The starting design is an antibody Fv set against a putative pterin-4-alpha-carbinolamine dehydratase from Alkaliphilus metalliredigens. Every structure and binding change described here is computed, and none has been checked by measurement.

Starting design: VH: EVQLVESGGGLVQPGGSLKLSCAASGFTSNDYTVNWVRQAPGKGLEWVARIKSKTFLYDTYYADSVKDRFTISRDDSKNTAYLQMNNLKTEDTAVYYCARRDYSSPEYKDYWGQGTLVTVSS VL: QTVVTQEPSLTVSPGGTVTLTCGSSTGALKPWHKVNWVQQKPGQAPRGLIGSVHERLSGTPARFSGSLLGGKAALTLSGVQPEDEAEYYCLLELPGSDVFGGGTKLTVL

Target: MNNLAEKKCIPCSLGTPPLSSDEIKRYISQLHEEWKVINDHHLEREFKFKNFKEALSYTNVIGQLAEKEGHHPDMLLSWGKVKITLFTHKIDGLSESDFVFAAKVDKQQSE

Numbering runs sequentially along each chain, without an antibody scheme. Binder residues carry VH or VL, and residues without a chain label belong to the target.

VH sits over a helix and the acidic loop after it. VH F56 lies against I28, S29, H32 and E33, VH Y103 covers H32 to E34, and E33 takes a hydrogen bond from VH T33 and a salt bridge from VH K52. Meanwhile, VL W32 rests on a hydrophobic patch of F49, Y58 and V61, and VL H33 holds the target's C-terminal tail. This design is the current lead until a set of swaps improves on it.

With VH L57Y, VL W32M and VL K34S, predicted affinity sinks far below the current lead. The old side chains supplied, respectively, a contact with S29, a broad ring on the hydrophobic patch and a salt bridge to E34. The new design cannot be placed reliably, so its contacts are unknown and no single swap can be blamed.

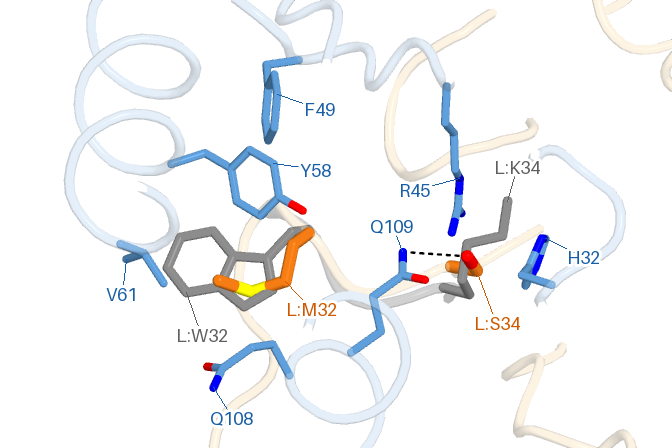
VL W32M and VL K34S near R45, F49, Y58 and Q109, with old side chains gray, new ones orange and target residues blue. Dashes in these pictures mark polar contacts in a single prediction; the text follows the consensus of the predictions, so the two can differ.

If we introduce VH P106Q and VL W32A, we expect much looser binding. Again no dependable pose emerges. The proline only grazed K48, whereas the tryptophan covered F49, Y58 and V61. Alanine's methyl group cannot span that surface, which makes it the likelier cause.

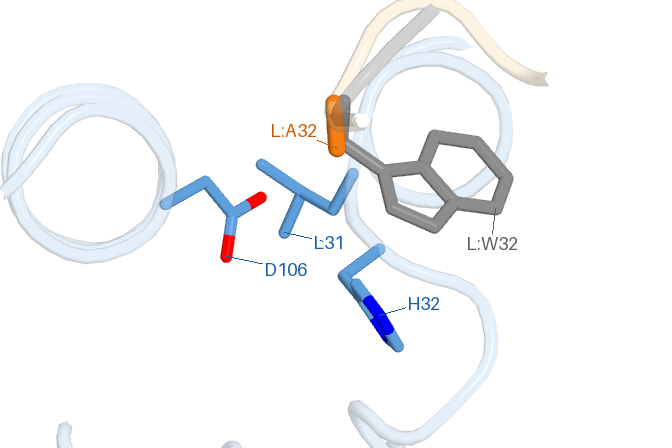
VL W32A near L31, H32 and D106, with the old binder overlaid on the new pose.

Taken as a pair, VL P95Y and VL G96P appear to favor binding in the model. Where proline simply leaned on S110, VL Y95 hydrogen-bonds to the backbone of Q30 and L31, lies against H32, and bonds to S110 through its own backbone. VL 96 has no lasting target contact before or after, though proline might help by stiffening the loop. Both swaps enter the current lead.

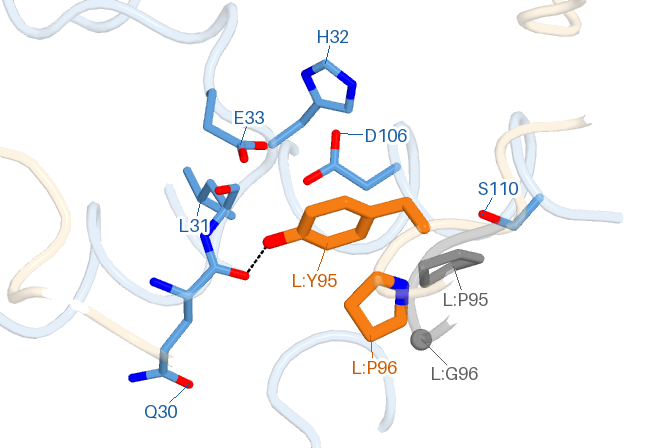
VL P95Y and VL G96P near Q30, L31, H32 and S110.

The design with VH F56Y and VL W32Y is predicted to be affinity-preserving. The hydroxyl of VH Y56 adds hydrogen bonds to K36 and the backbone of E33 and W35. VL Y32 keeps F49 and Y58 but trades V61 for Q108. A gain may be cancelling a loss, or both swaps may matter little. Neither is kept.

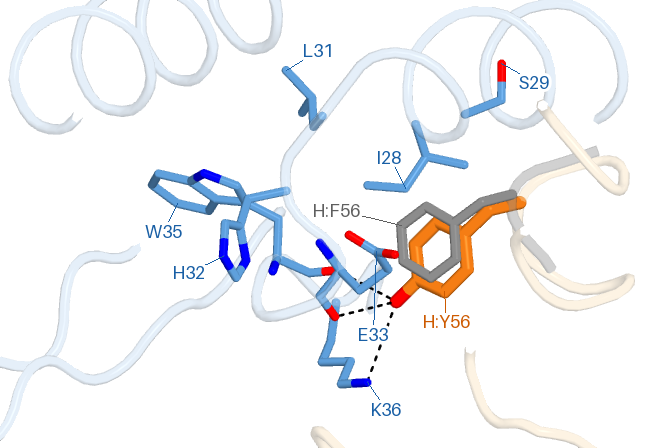
VH F56Y among I28, S29, E33, W35 and K36.

Computed against the current lead, VL W32Y with VL Y95L comes out negative for binding. This time VL Y32 reaches the whole hydrophobic patch. VL L95 meets D106, but it leaves H32 and has no hydroxyl for the backbone of Q30 and L31. That lost anchor plausibly contributes, and the design is dropped.

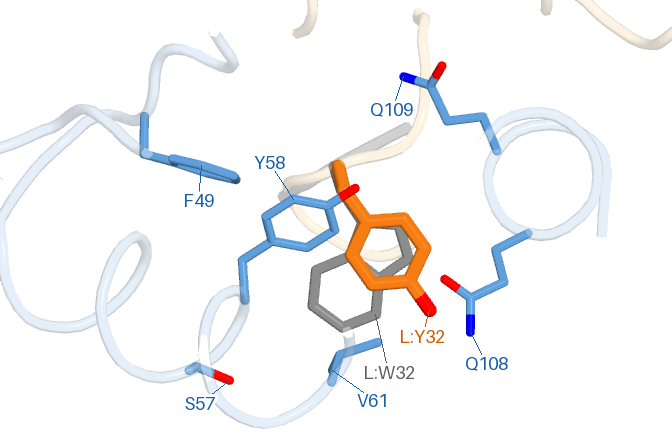
VL W32Y beside F49, Y58, V61, Q108 and Q109.

VL W32Y and VL H54F likely make the binder neither tighter nor looser, so the current lead stands. VL F54 touches K48, F49 and K50 just as histidine did, suggesting that either ring serves there. VL Y32 gives up V61 but adds contact with Q108 and Q109.

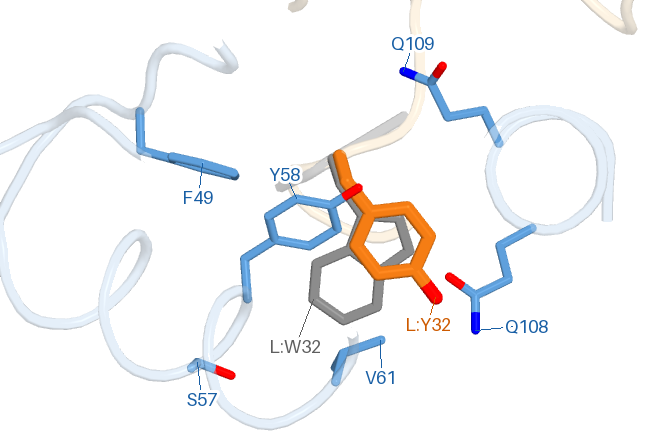
VL W32Y with F49, S57, Y58 and V61 around it.

With VL H33N and VL Y95L, predicted affinity stays about level. VL N33 rests less on the tail than histidine did, but hydrogen-bonds to the backbone of Q109 as well as E111. VL L95 loses the tyrosine's bonds and only skims K107 and S110. New contacts from VH F56 to H32 and VH Y103 to K36 may compensate. The current lead is unchanged.

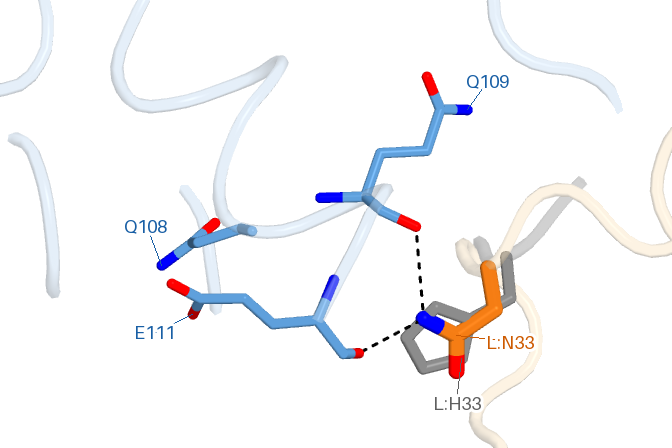
VL H33N beside Q108, Q109 and E111.

If we introduce VH F56Y, VH D59T and VL E55Q, we expect tighter binding. VH Y56 preserves the ring's contacts while bonding to K36 and the backbone of E33 and W35, a good match for a surface that mixes nonpolar and polar groups. VH T59 bonds to the backbone of S29, which aspartate scarcely reached, and VL Q55 lets go of K48. The added bonds probably help, but the swaps share the credit, and all three join the current lead.

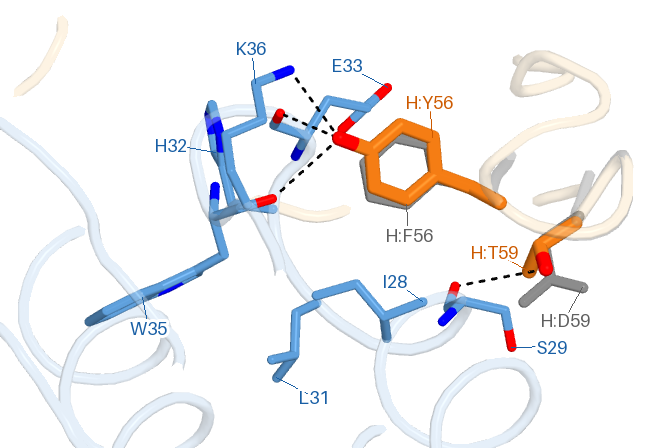
VH F56Y and VH D59T near S29, E33, W35 and K36.

Taken together, VH P106R and VL H33Y appear binding-neutral in the model. Replacing a proline that brushed K48, arginine forms salt bridges with E44 and E46 but also approaches the positive K83. VL Y33 bonds to the backbone of Q108 instead of E111, and VL W32 loses its bond to Q109. Salt bridges often gain little once the cost of shedding water is paid. Neither swap is kept.

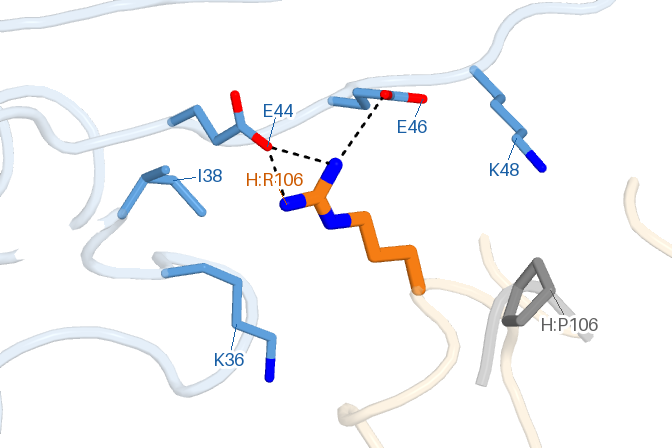
VH P106R near E44, E46 and K48.

The design with VH Y103F and VL W32M is classed by the prediction as affinity-preserving, and the current lead stays. Without its hydroxyl, VH F103 withdraws from H32 and E33 and hardly reaches E34. VL M32 loses V61 but retains F49, Y58 and the backbone bond to Q109. A flexible hydrophobic side chain can apparently do much of tryptophan's job here, perhaps helped by new bonds elsewhere, such as VH S104 to K48.

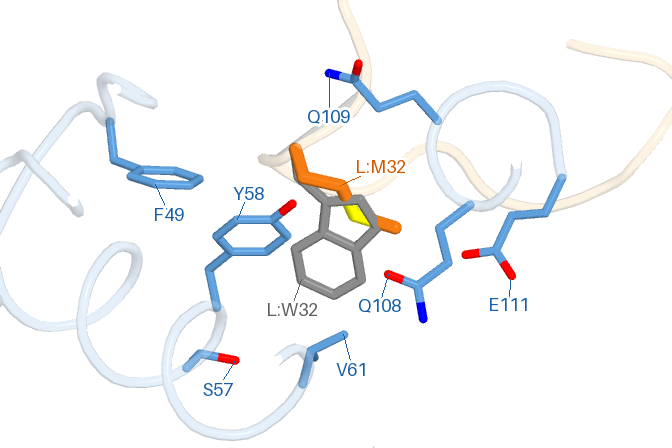
VL W32M beside F49, Y58, V61 and Q109.

For VL H33Y with VL Y95S, the computed outcome is negative for binding. Serine seems too short to reach L31 and H32 as tyrosine did. VL Y33 still touches Q109 but loses histidine's hold on E111, and the bond from VH Y56 to K36 also goes. The cost may be spread over both loop and tail, and the design is set aside.

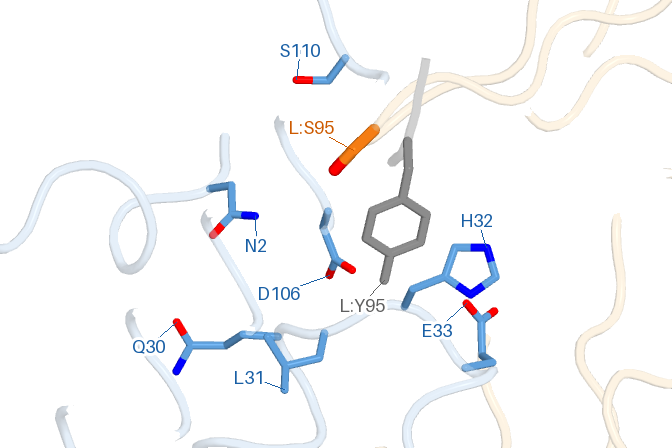
VL Y95S near N2, L31, H32 and S110.

VH T33N, VH R50K and VH T59N are predicted to make a slightly looser binder, and are not kept. The asparagines preserve the threonines' hydrogen bonds to E33 and the S29 backbone, while VH K50 gives up only a marginal touch on E33. The small cost may be indirect, since VH Y56 loses its bonds to W35 and K36.

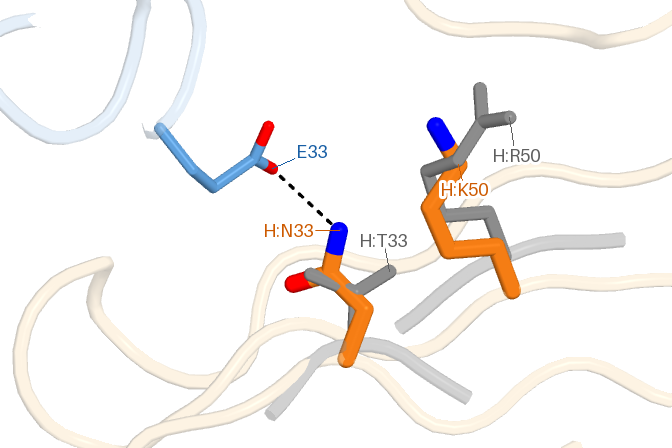
VH T33N and VH R50K beside E33.

With VH T33S and VL K34Q, predicted affinity rises above the current lead. VH S33 loses the hydrogen bond to E33, and VL Q34 loses the salt bridge to E34, leaving only glancing contacts. The lysine also sat close to the positive R45, so a neutral glutamine may relieve repulsion, though the contacts do not fully explain the gain. Both swaps are carried forward.

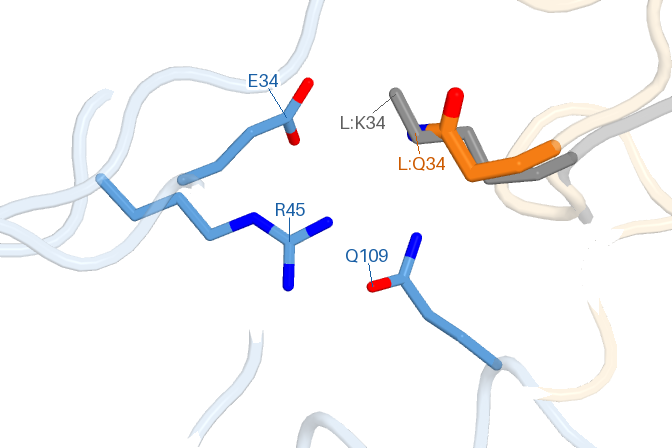
VL K34Q near E34, R45 and Q109.

If we introduce VH Y56H, VL H33S and VL Y95L, we expect looser binding. VH H56 bonds to the I28 backbone but forfeits the tyrosine's bonds to E33, W35 and K36. VL S33 releases E111, and VL L95 leaves L31, H32 and S110. Shortening three anchoring side chains at once probably costs too much reach, and the current lead stays.

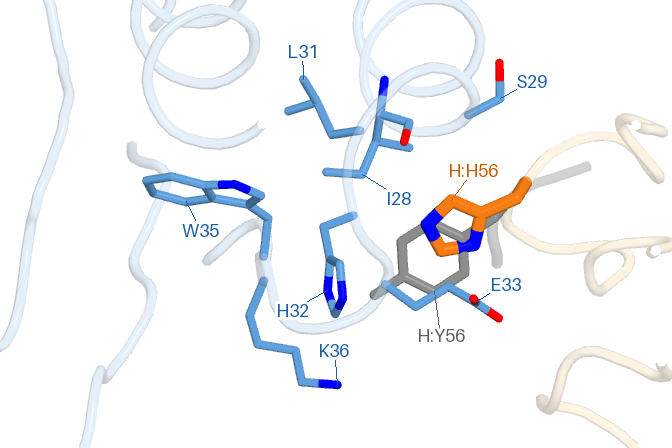
VH Y56H among I28, S29, E33, W35 and K36.

Taken as a pair, VH K52R and VL H33N appear to disfavor binding strongly in the model. Arginine keeps lysine's bonds to the S29 and L31 backbone and adds a salt bridge to E33, yet VH Y56 loses its hold on E33 and W35. VL N33 bonds to Q109 instead of E111. Because that asparagine was tolerated in an earlier combination, crowding by the bulkier arginine is the likelier problem. Both are dropped.

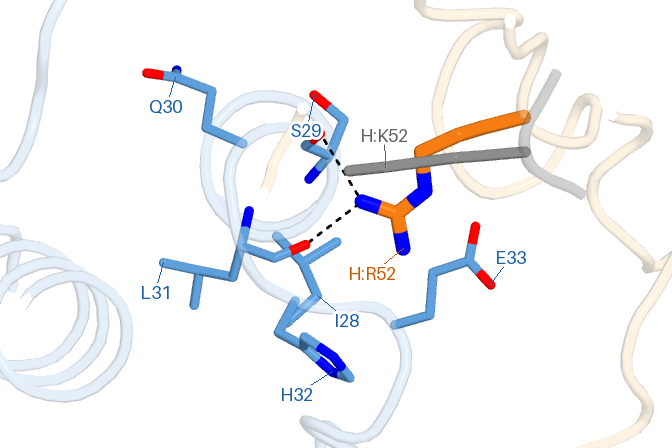
VH K52R near S29, L31 and E33.

The design with VH K52F and VL Y95V is predicted to be sharply affinity-lowering and is discarded. VH F52 still lies against E33 but cannot donate lysine's hydrogen bonds to S29 and L31. VL V95 touches L31 and H32 without the tyrosine's bonds, and VH Y56 again slips off E33. Nonpolar contact seems a poor substitute where the target exposes polar backbone.

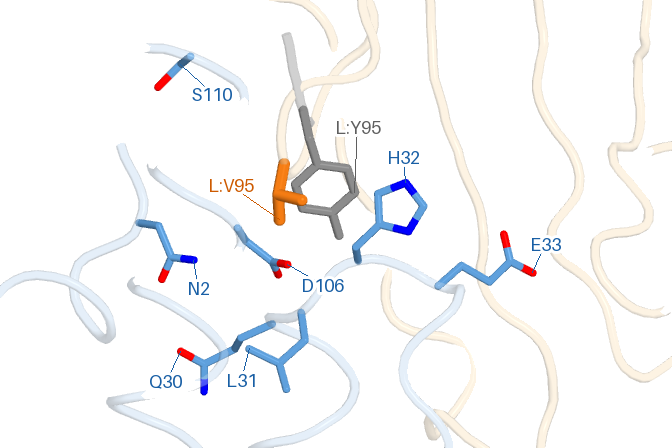
VL Y95V near L31, H32, D106 and S110.

Computed against the current lead, VH T59D with VL W32Y comes out flat for binding. By now VH T59 only brushes S29, so returning to aspartate has little to disturb. VL Y32 loses V61 but keeps F49, Y58 and the backbone bond to Q109. Neither swap is adopted.

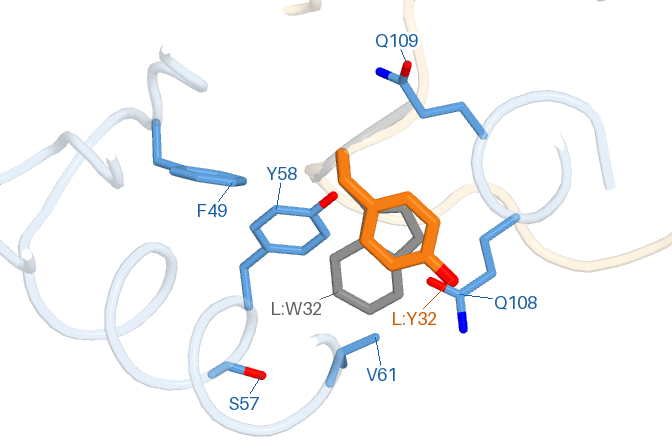
VL W32Y next to F49, Y58, V61 and Q109.

The best design overall carries VH T33S, VH F56Y and VH D59T with VL K34Q, VL E55Q, VL P95Y and VL G96P. It is predicted to bind far better than the start, and its interface is modelled with confidence.

Final design: VH: EVQLVESGGGLVQPGGSLKLSCAASGFTSNDYSVNWVRQAPGKGLEWVARIKSKTYLYTTYYADSVKDRFTISRDDSKNTAYLQMNNLKTEDTAVYYCARRDYSSPEYKDYWGQGTLVTVSS VL: QTVVTQEPSLTVSPGGTVTLTCGSSTGALKPWHQVNWVQQKPGQAPRGLIGSVHQRLSGTPARFSGSLLGGKAALTLSGVQPEDEAEYYCLLELYPSDVFGGGTKLTVL

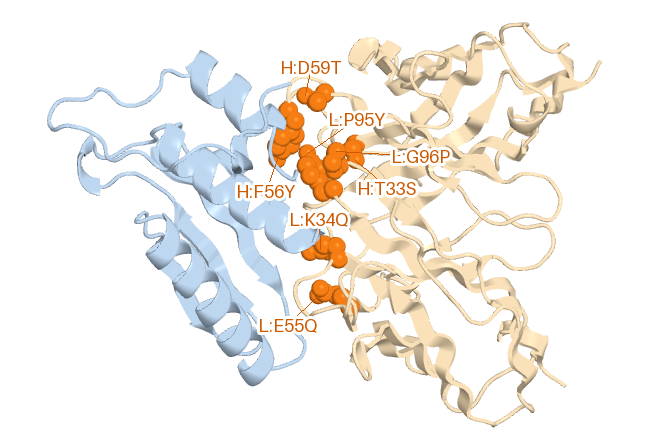
The whole final complex, with the target pale blue, the binder pale orange and side chains that differ from the start as orange spheres.

Against this target, the predictions favor side chains that reach the exposed backbone from S29 to W35 and hydrogen-bond to it. Lysine at VH 52 and tyrosines at VH 56 and VL 95 do this, with the rings also lying against the surface. At VL 32, the predictions favor a sizeable hydrophobic side chain on F49 and Y58: tryptophan is retained, and tyrosine or methionine is tolerated in some combinations. Histidine at VL 33 offers the tail a hydrogen bond, a ring at VL 54 suits F49 and K50, and a neutral glutamine at VL 34 may suit the neighborhood of R45.

The designs to avoid are those that put arginine or phenylalanine at VH 52, shrink VL 32 to alanine or, in most cases, remove the tyrosine at VL 95. Each of these swaps came with others, so their individual roles remain inferences. Added salt bridges bring no dependable predicted gain, and a new contact is best judged alongside what its neighbors lose.